# Swaps in a minibinder against a blue light sensor protein

The target is a blue light sensor protein from Chromobacteriaceae.

Target sequence: MLVRLTYCSRAHKSIDSDLVDDIMIAARKYNPPQGITGVLCYSKDVFVQSLEGGRAEVNLLYQKLAHDPRHQCLTLLDYQEVEQRRFANWSMAEVMMEKLNASLLLRYSAQTRLDPFSLPGASTALLLEALAEAGSTQIRH

Starting binder sequence: MLTLAEIAEIIQSIVRGRGGDVSVSLNSLLAEDPDASWLTAWVQADDATLREILSIPEFEVRLKRLDDDNWYRLDVRARR

Co-folded model of the target and the binder:
Amino acid sequence: MLVRLTYCSRAHKSIDSDLVDDIMIAARKYNPPQGITGVLCYSKDVFVQSLEGGRAEVNLLYQKLAHDPRHQCLTLLDYQEVEQRRFANWSMAEVMMEKLNASLLLRYSAQTRLDPFSLPGASTALLLEALAEAGSTQIRH
Amino acid sequence: MLTLAEIAEIIQSIVRGRGGDVSVSLNSLLAEDPDASWLTAWVQADDATLREILSIPEFEVRLKRLDDDNWYRLDVRARR
Repeated sequence: MLVRLTYCSRAHKSIDSDLVDDIMIAARKYNPPQGITGVLCYSKDVFVQSLEGGRAEVNLLYQKLAHDPRHQCLTLLDYQEVEQRRFANWSMAEVMMEKLNASLLLRYSAQTRLDPFSLPGASTALLLEALAEAGSTQIRH
Repeated sequence: MLTLAEIAEIIQSIVRGRGGDVSVSLNSLLAEDPDASWLTAWVQADDATLREILSIPEFEVRLKRLDDDNWYRLDVRARR
């Protein structure tokens, strides 16, 4: 059973490039053996992530994230059983939300800033799917 | 002149063709001005793979070793 899970959380300080490098490397080591694909977005001290894979593997990873000391306020935004992956080309893709075009954000938010703690979870999940699709269109893999 | 998406395709082909792993930053791929930004990628690659990438005359490359398992951050743009 294939699932897609979207959550947000808050880092203890502003997210810098060293932290992002560490997270990306950890995900690239962990995700492929578990059959997990996904997208990580971040802004200042907020993480937003979508994960795809088998139900057991994704649920276990979410439990591990709940005990990860690098963030707090873990909040499940969306969880769906799905028939196909949207992030198949991404063991983990990375997006800094401040670099996103404001008109793209307005498709999924009433505001030009992303606040995943106050947006509908489905809107946030659709944003991450759209970002992964746009990136995949740029690289014909 | 190479776009960031074209640079990403070349790096992925070289790295994956030698059995390595690569992830490309979506920020880089969604950039509107390729001359104003660098392609960022996280790669697992051996020395031969890195030399091949560094030898491409069209690439300007910045390299940072991230760990003992041959993981690197690359920042790449078209050389002018």

All structures and binding effects here are computed, and none has been tested by experiment.

## 1. Ala5→Gln, Trp42→Ala

Summary for binder swaps Ala5→Gln and Trp42→Ala: a large predicted setback against the parent, which remains the starting design.

In the parent, Ala5 on the first helix rests against target Gln138. Trp42, on the second strand, hydrogen-bonds to target Asp21 and lies against target Met24 and Glu94. The mutant cannot be placed reliably on the target. Alanine offers neither the ring nor its hydrogen-bond donor, a plausible cause, though Gln5 may contribute.

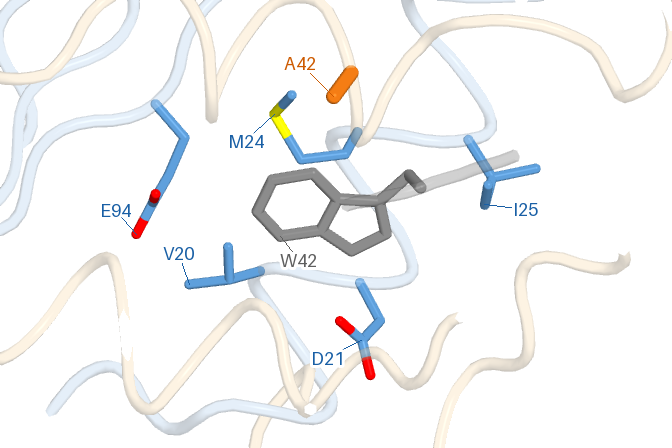
Trp42→Ala overlaid on the parent's pose near target Asp21, Met24 and Glu94, with the old side chain gray, the new one orange and target residues blue. The close-ups each come from a single predicted structure, whose polar contacts are dashed; the text counts only contacts that most of the models share.

## 2. Ala5→Thr, Trp42→Met, Trp71→Glu

As a result of Ala5→Thr, Trp42→Met and Trp71→Glu, much predicted affinity is lost.

No dependable complex emerges. The parent's Trp71, on the fourth strand, covers target Ile25 and Arg28. Glutamate offers less nonpolar surface, and Met42 cannot donate the hydrogen bond to target Asp21. Removing both rings probably matters more than the modest change at position 5.

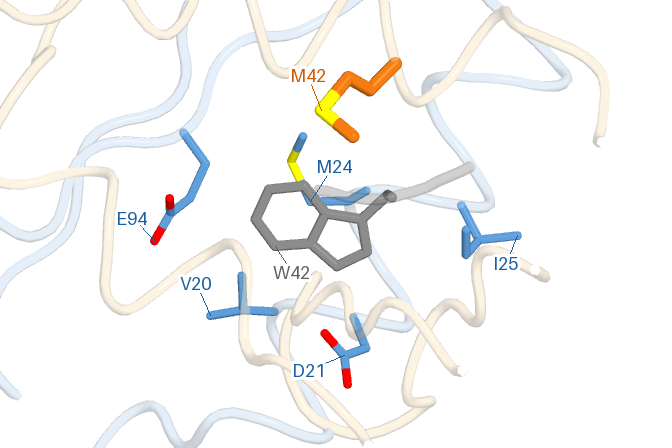
Trp42→Met overlaid on the parent's pose, beside target Asp21, Met24, Ile25 and Glu94.

## 3. Leu4→Phe, Glu9→Arg

It seems that Leu4→Phe and Glu9→Arg, when placed in the parent, are favorable to predicted binding. This mutant becomes the parent.

Both swaps are on the first helix. Position 4 has no lasting target contact before or after. Glu9 lies against target Ile139 and hydrogen-bonds to the Arg140 backbone, whereas Arg9 only grazes target Gln138, Ile139 and His141. Elsewhere, binder Asn27 gains a backbone hydrogen bond with target Glu94, while binder Ser23 loses its bond to target Met92. These contacts do not clearly explain the gain.

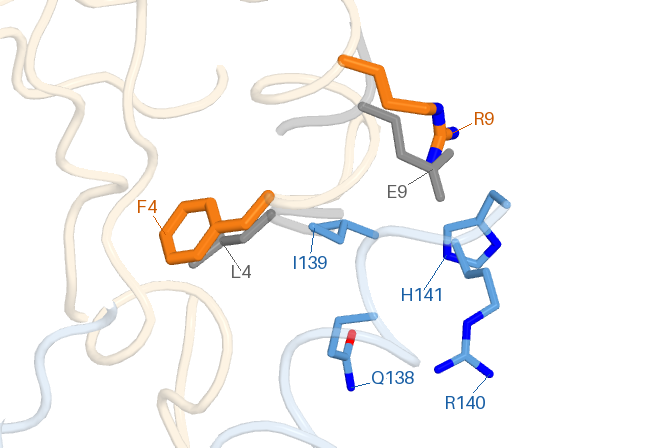
Glu9→Arg and Leu4→Phe, with target Gln138, Ile139, Arg140 and His141.

## 4. Arg9→Tyr, Leu30→Phe, Arg73→Val

Trying Arg9→Tyr, Leu30→Phe and Arg73→Val; binding to the target drops sharply, per model.

Arg73, on the fourth strand, forms a salt bridge with target Asp21 that valine cannot replace. On the second helix, Leu30 meets target Leu131 and Ala134, but Phe30 meets Val95 instead. Tyr9 finds no lasting contact, and the binder shifts. Both the lost charge pair and the added bulk could contribute.

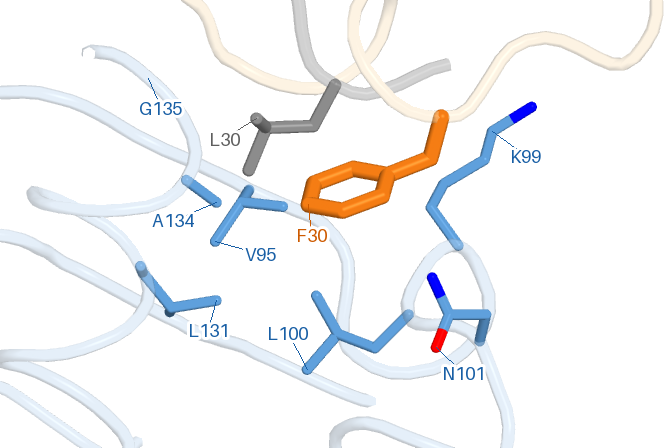
Leu30→Phe, with target Val95, Leu131 and Ala134.

## 5. Asp21→Trp, Trp42→Tyr, Trp71→Gln

Let's talk about Asp21→Trp, Trp42→Tyr and Trp71→Gln. Together they hurt predicted binding badly.

Binder Asp21, on the first strand, pairs with target Arg28. Tryptophan keeps contact there and hydrogen-bonds to target Ser91, but forfeits the salt bridge. Tyr42 retains the hydrogen bond to target Asp21 while losing Met24 and Ile25. Gln71 only skims target Ile25, Arg28 and Lys29, all covered by Trp71. Poorer coverage of this target helix is a likely cause, though no swap is isolated.

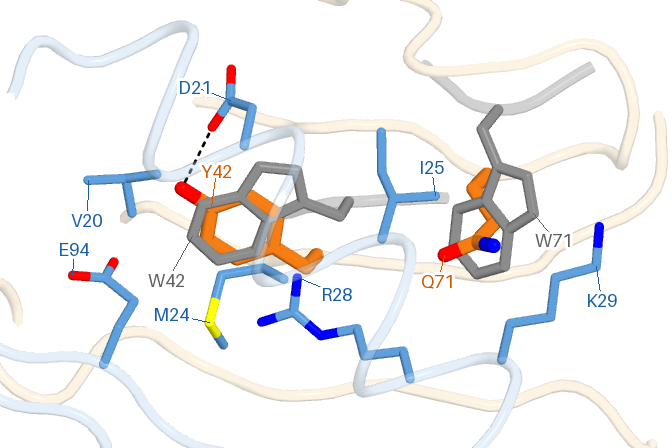
Trp42→Tyr and Trp71→Gln, with target Asp21, Met24, Ile25, Arg28 and Lys29.

## 6. Arg9→Ala, Glu32→Pro

Summary for Arg9→Ala and Glu32→Pro: a predicted setback.

Ala9 gives up arginine's faint contact with the target's C-terminal end. In a binder loop, Glu32 hydrogen-bonds to target Asn101, and proline's side chain cannot do so. Binder Asn27 also loses its backbone pairing with target Glu94. This mutant alone cannot show which swap is responsible.

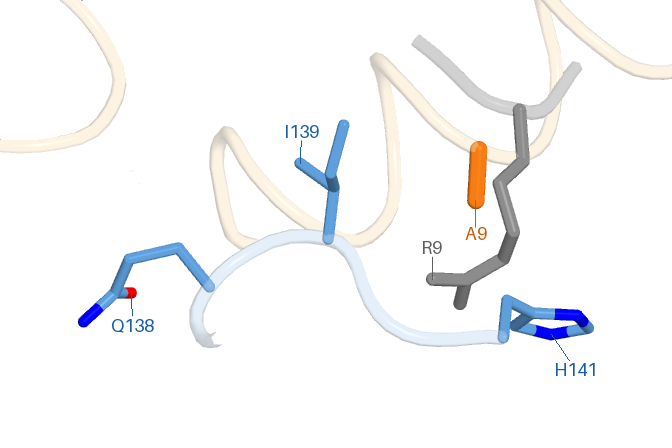
Arg9→Ala, with target Gln138, Ile139 and His141.

## 7. Lys64→Tyr, Trp71→Glu

As a result of Lys64→Tyr and Trp71→Glu, computed affinity toward the target falls steeply.

Lys64, on the third strand, forms a salt bridge with target Asp18, while Tyr64 has no lasting partner. Glu71 still touches target Ile25 and gains a salt bridge with Arg28, but the binder moves and its own Asp21 loses that same partner. The new charge pair seems merely to replace an old one, at the cost of a broad ring.

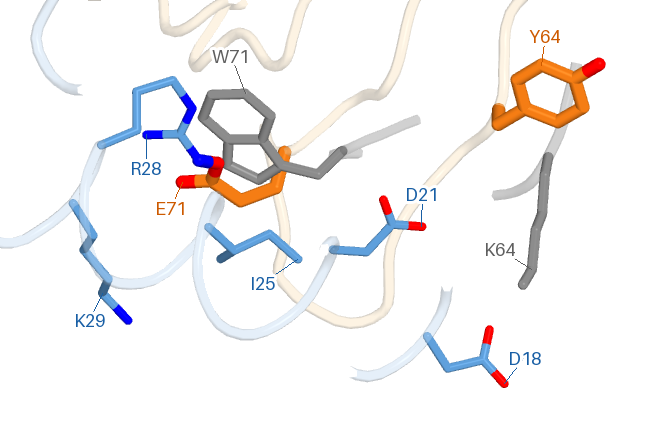
Trp71→Glu and Lys64→Tyr, with target Asp18, Ile25 and Arg28.

## 8. Ser25→Tyr, Arg73→Asn

It seems that Ser25→Tyr and Arg73→Asn, when placed in the parent, are very unfavorable to modeled binding.

The mutant's position on the target is uncertain. In the parent, Ser25 sits just before the second helix and hydrogen-bonds to target Glu94. Tyrosine may be too large for that spot, and the short, neutral Asn73 cannot reproduce the salt bridge to target Asp21.

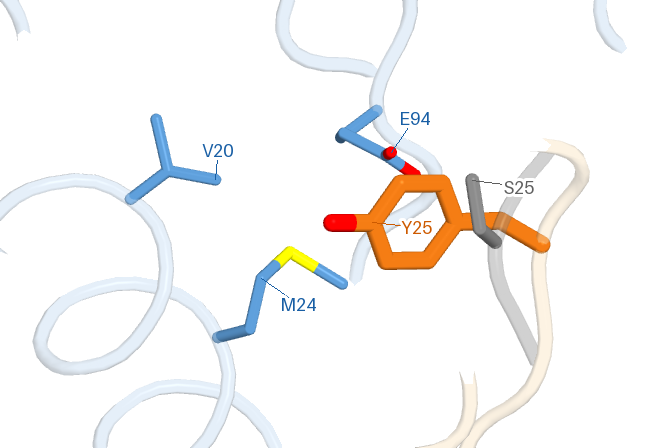
Ser25→Tyr overlaid on the parent's pose, near target Val20, Met24 and Glu94.

## 9. Asp21→Ser, Leu26→Gln, Arg73→Lys

Trying Asp21→Ser, Leu26→Gln and Arg73→Lys; binding drops a long way, per model.

Leu26, on the second helix, occupies a nonpolar patch of target Trp90, Ala93, Val95 and Leu131. Polar Gln26 keeps the backbone hydrogen bond to target Glu94 but loses Trp90 and Leu131. Ser21 gives up the salt bridge with target Arg28. Lys73 preserves the bridge to target Asp21, so the visible damage lies mainly with the other swaps, although lysine may carry its own cost.

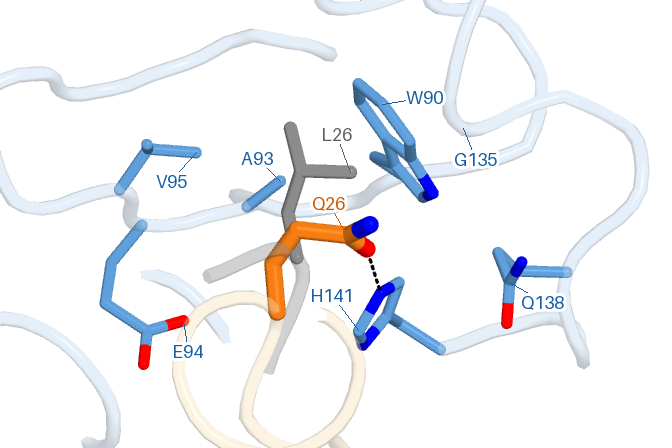
Leu26→Gln, with target Trp90, Ala93, Glu94 and Val95.

## 10. Val24→Ile, Glu32→Pro

Let's talk about Val24→Ile and Glu32→Pro. They leave predicted binding about the same, and neither is carried forward.

Position 24, on the first strand, only brushes target Trp90 with either side chain. Pro32 trades the hydrogen bond to target Asn101 for a glancing contact with Lys99. That bond therefore looks dispensable, which points to Arg9→Ala as the costlier swap in mutant 6, unless Ile24 compensates here.

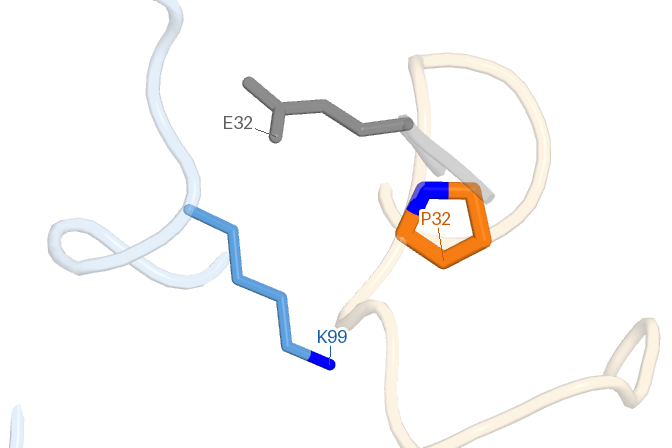
Glu32→Pro beside target Lys99, with the parent overlaid on the mutant's pose.

## 11. Arg9→Thr, Arg73→Phe

Summary for Arg9→Thr and Arg73→Phe: a large computed setback.

The model settles on no trustworthy arrangement. Phe73 would offer an uncharged ring to target Asp21 in place of a salt bridge, and Thr9 has much less reach than arginine. The result fits a need for Arg73, though another swap again accompanies its removal.

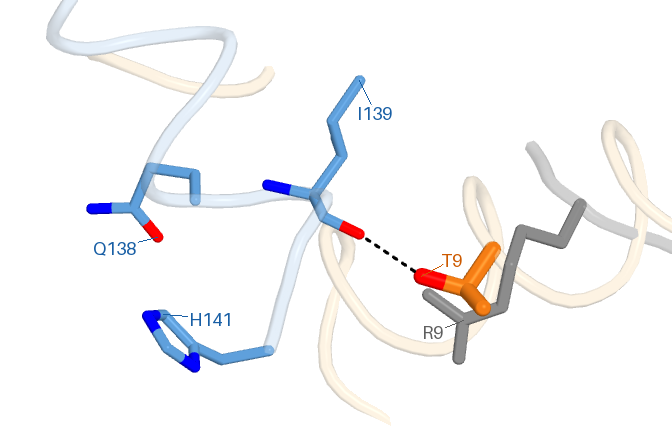
Arg9→Thr, with target Gln138, Ile139 and His141.

## 12. Leu29→Tyr, Arg73→Ala

As a result of Leu29→Tyr and Arg73→Ala, a great deal of predicted affinity is lost.

Leu29, on the second helix, touches target Ile139, and tyrosine extends that contact to Gln138. Ala73, however, hardly reaches target Asp21. Binder Leu26 also parts from target Leu131, and binder Asn27 loses its backbone bond with target Glu94. The missing salt bridge is the likelier cause, but Tyr29 may disturb its neighbors too.

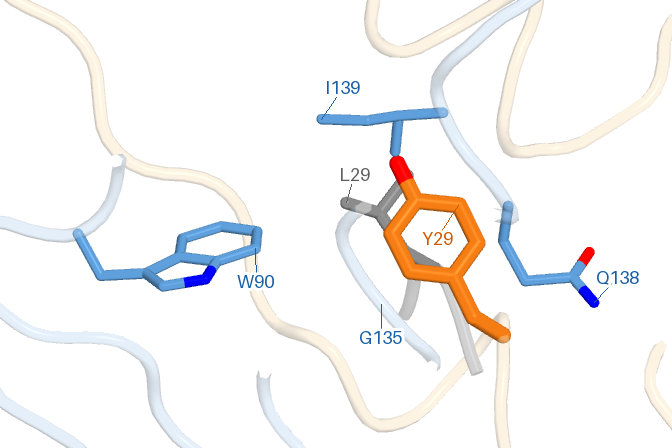
Leu29→Tyr, with target Trp90, Gly135, Gln138 and Ile139.

## 13. Ala5→Leu, Asn27→His, Arg73→Lys

It seems that Ala5→Leu, Asn27→His and Arg73→Lys, when placed in the parent, are unfavorable to predicted binding.

Leu5 improves on alanine's faint contact, settling against target Gln138 and Ile139. On the second helix, His27 keeps the backbone pairing with target Glu94 and reaches Lys99, but loses asparagine's hydrogen bond to the Met96 backbone. Lys73 still pairs with target Asp21, and binder Asp33 gains a salt bridge with target Lys99. The added contacts apparently fail to offset the lost hydrogen bond or some subtler advantage of arginine over lysine.

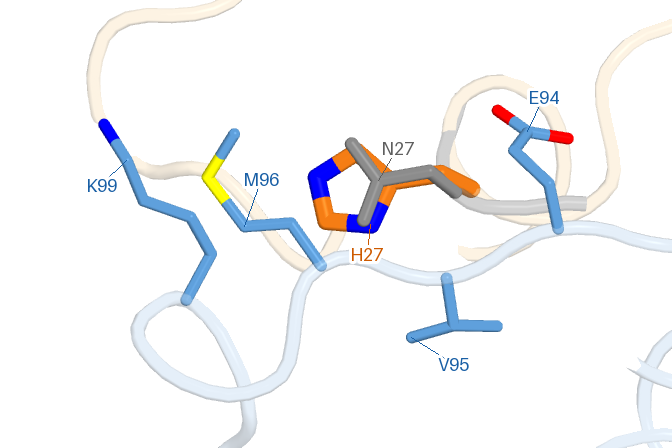
Asn27→His, with target Glu94, Val95, Met96 and Lys99.

## 14. Val22→Thr, Ser23→Phe, Trp42→Tyr

Trying Val22→Thr, Ser23→Phe and Trp42→Tyr; binding to the target rises, per model. This mutant becomes the parent, retaining Phe4 and Arg9.

On the first strand, Ser23 scarcely reaches target Arg28, whereas Phe23 spreads across Met24, Ile25 and Arg28. Thr22 hydrogen-bonds to target Arg28 through its backbone, as valine does in some earlier designs. Tyr42 loses target Glu94 but keeps the hydrogen bond to Asp21 and contact with Met24 and Ile25. Burial of nonpolar surface by Phe23 is the most plausible benefit, perhaps helped by the smaller ring at position 42.

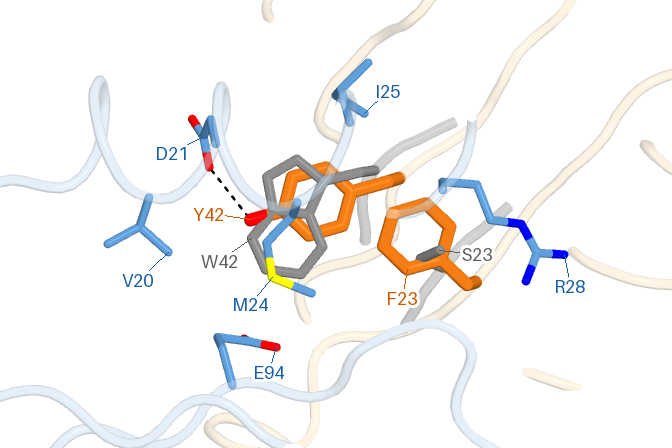
Trp42→Tyr and Ser23→Phe, with target Asp21, Met24, Ile25 and Arg28.

## 15. Thr22→Val, Phe23→Ala

Let's talk about Thr22→Val and Phe23→Ala. They hurt modeled binding severely.

Val22 keeps the backbone hydrogen bond to target Arg28, so that bond does not need threonine. Ala23 still touches target Arg28 but loses Met24 and Ile25. This strengthens the inference that the phenyl ring matters, although positions 22 and 23 again change together.

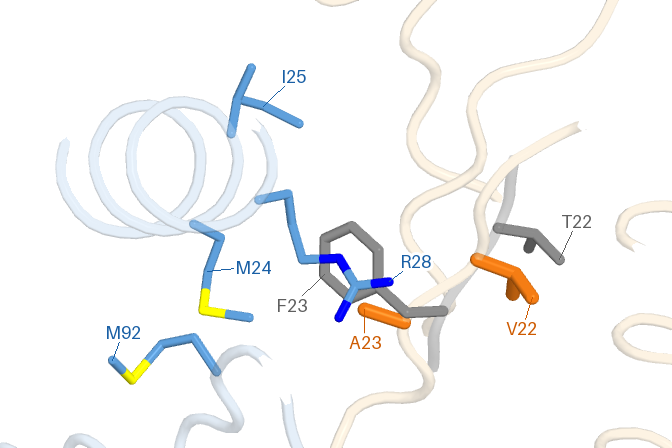
Phe23→Ala and Thr22→Val, with target Met24, Ile25, Arg28 and Met92.

## 16. Gly20→Phe, Glu32→Asp, Tyr42→His

Summary for Gly20→Phe, Glu32→Asp and Tyr42→His: a large predicted setback, so the parent stays.

His42 hydrogen-bonds to target Arg28 and abandons tyrosine's contacts with Asp21, Met24 and Ile25. Binder Asp21 and Thr22 lose their bonds to that arginine. Asp32 turns a faint contact with target Asn101 into a hydrogen bond, while Phe20 finds no lasting partner. The smaller, more polar ring probably covers the target helix poorly, and replacing the loop glycine may add strain.

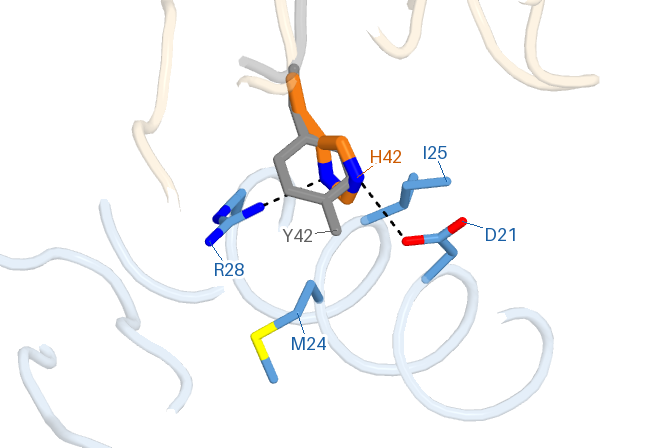
Tyr42→His, with target Asp21, Met24, Ile25 and Arg28.

## The final design and what the predictions favor

The best design is mutant 14, predicted to bind far better than the start. It carries Leu4→Phe, Glu9→Arg, Val22→Thr, Ser23→Phe and Trp42→Tyr.

Final binder sequence: MLTFAEIARIIQSIVRGRGGDTFVSLNSLLAEDPDASWLTAYVQADDATLREILSIPEFEVRLKRLDDDNWYRLDVRARR

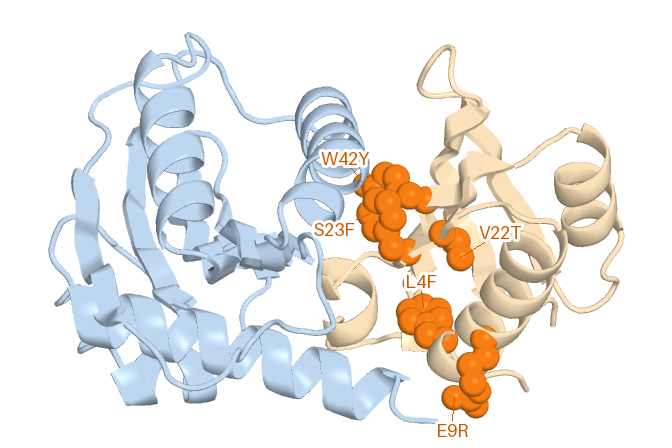
The whole final complex, with the target pale blue, the binder pale orange and side chains that differ from the start as orange spheres.

The predictions favor aromatic cover over the target helix bearing Met24, Ile25 and Arg28. The binder supplies this with Phe23, Trp71 and, at position 42, a tyrosine or tryptophan that also hydrogen-bonds to target Asp21. Complementary charges surround the rings: binder Lys64 and Arg73 face the target's Asp18 and Asp21 patch, binder Asp21 faces target Arg28, and binder Asp67 and Asp69, never varied, face target Lys29.

Along the target strand from Ala93 to Met96, the predictions favor a small polar residue at binder position 25, leucine at 26 and asparagine at 27. Binder Leu29 and Leu30 extend the contact to target Ile139 and Ala134. Binder Phe4 and Arg9 are favored as a pair, without a clear structural reason.

Every mutant combines swaps, so these preferences are inferences. Changes to avoid include stripping the binder's interface rings, breaking its salt bridges, making position 26 polar, and adding bulk at 25, 29 or 30. Every mutant lacking Arg73 fares worse in the predictions, even with lysine in its place, and new contacts at the rim do not appear to repay losses at the center.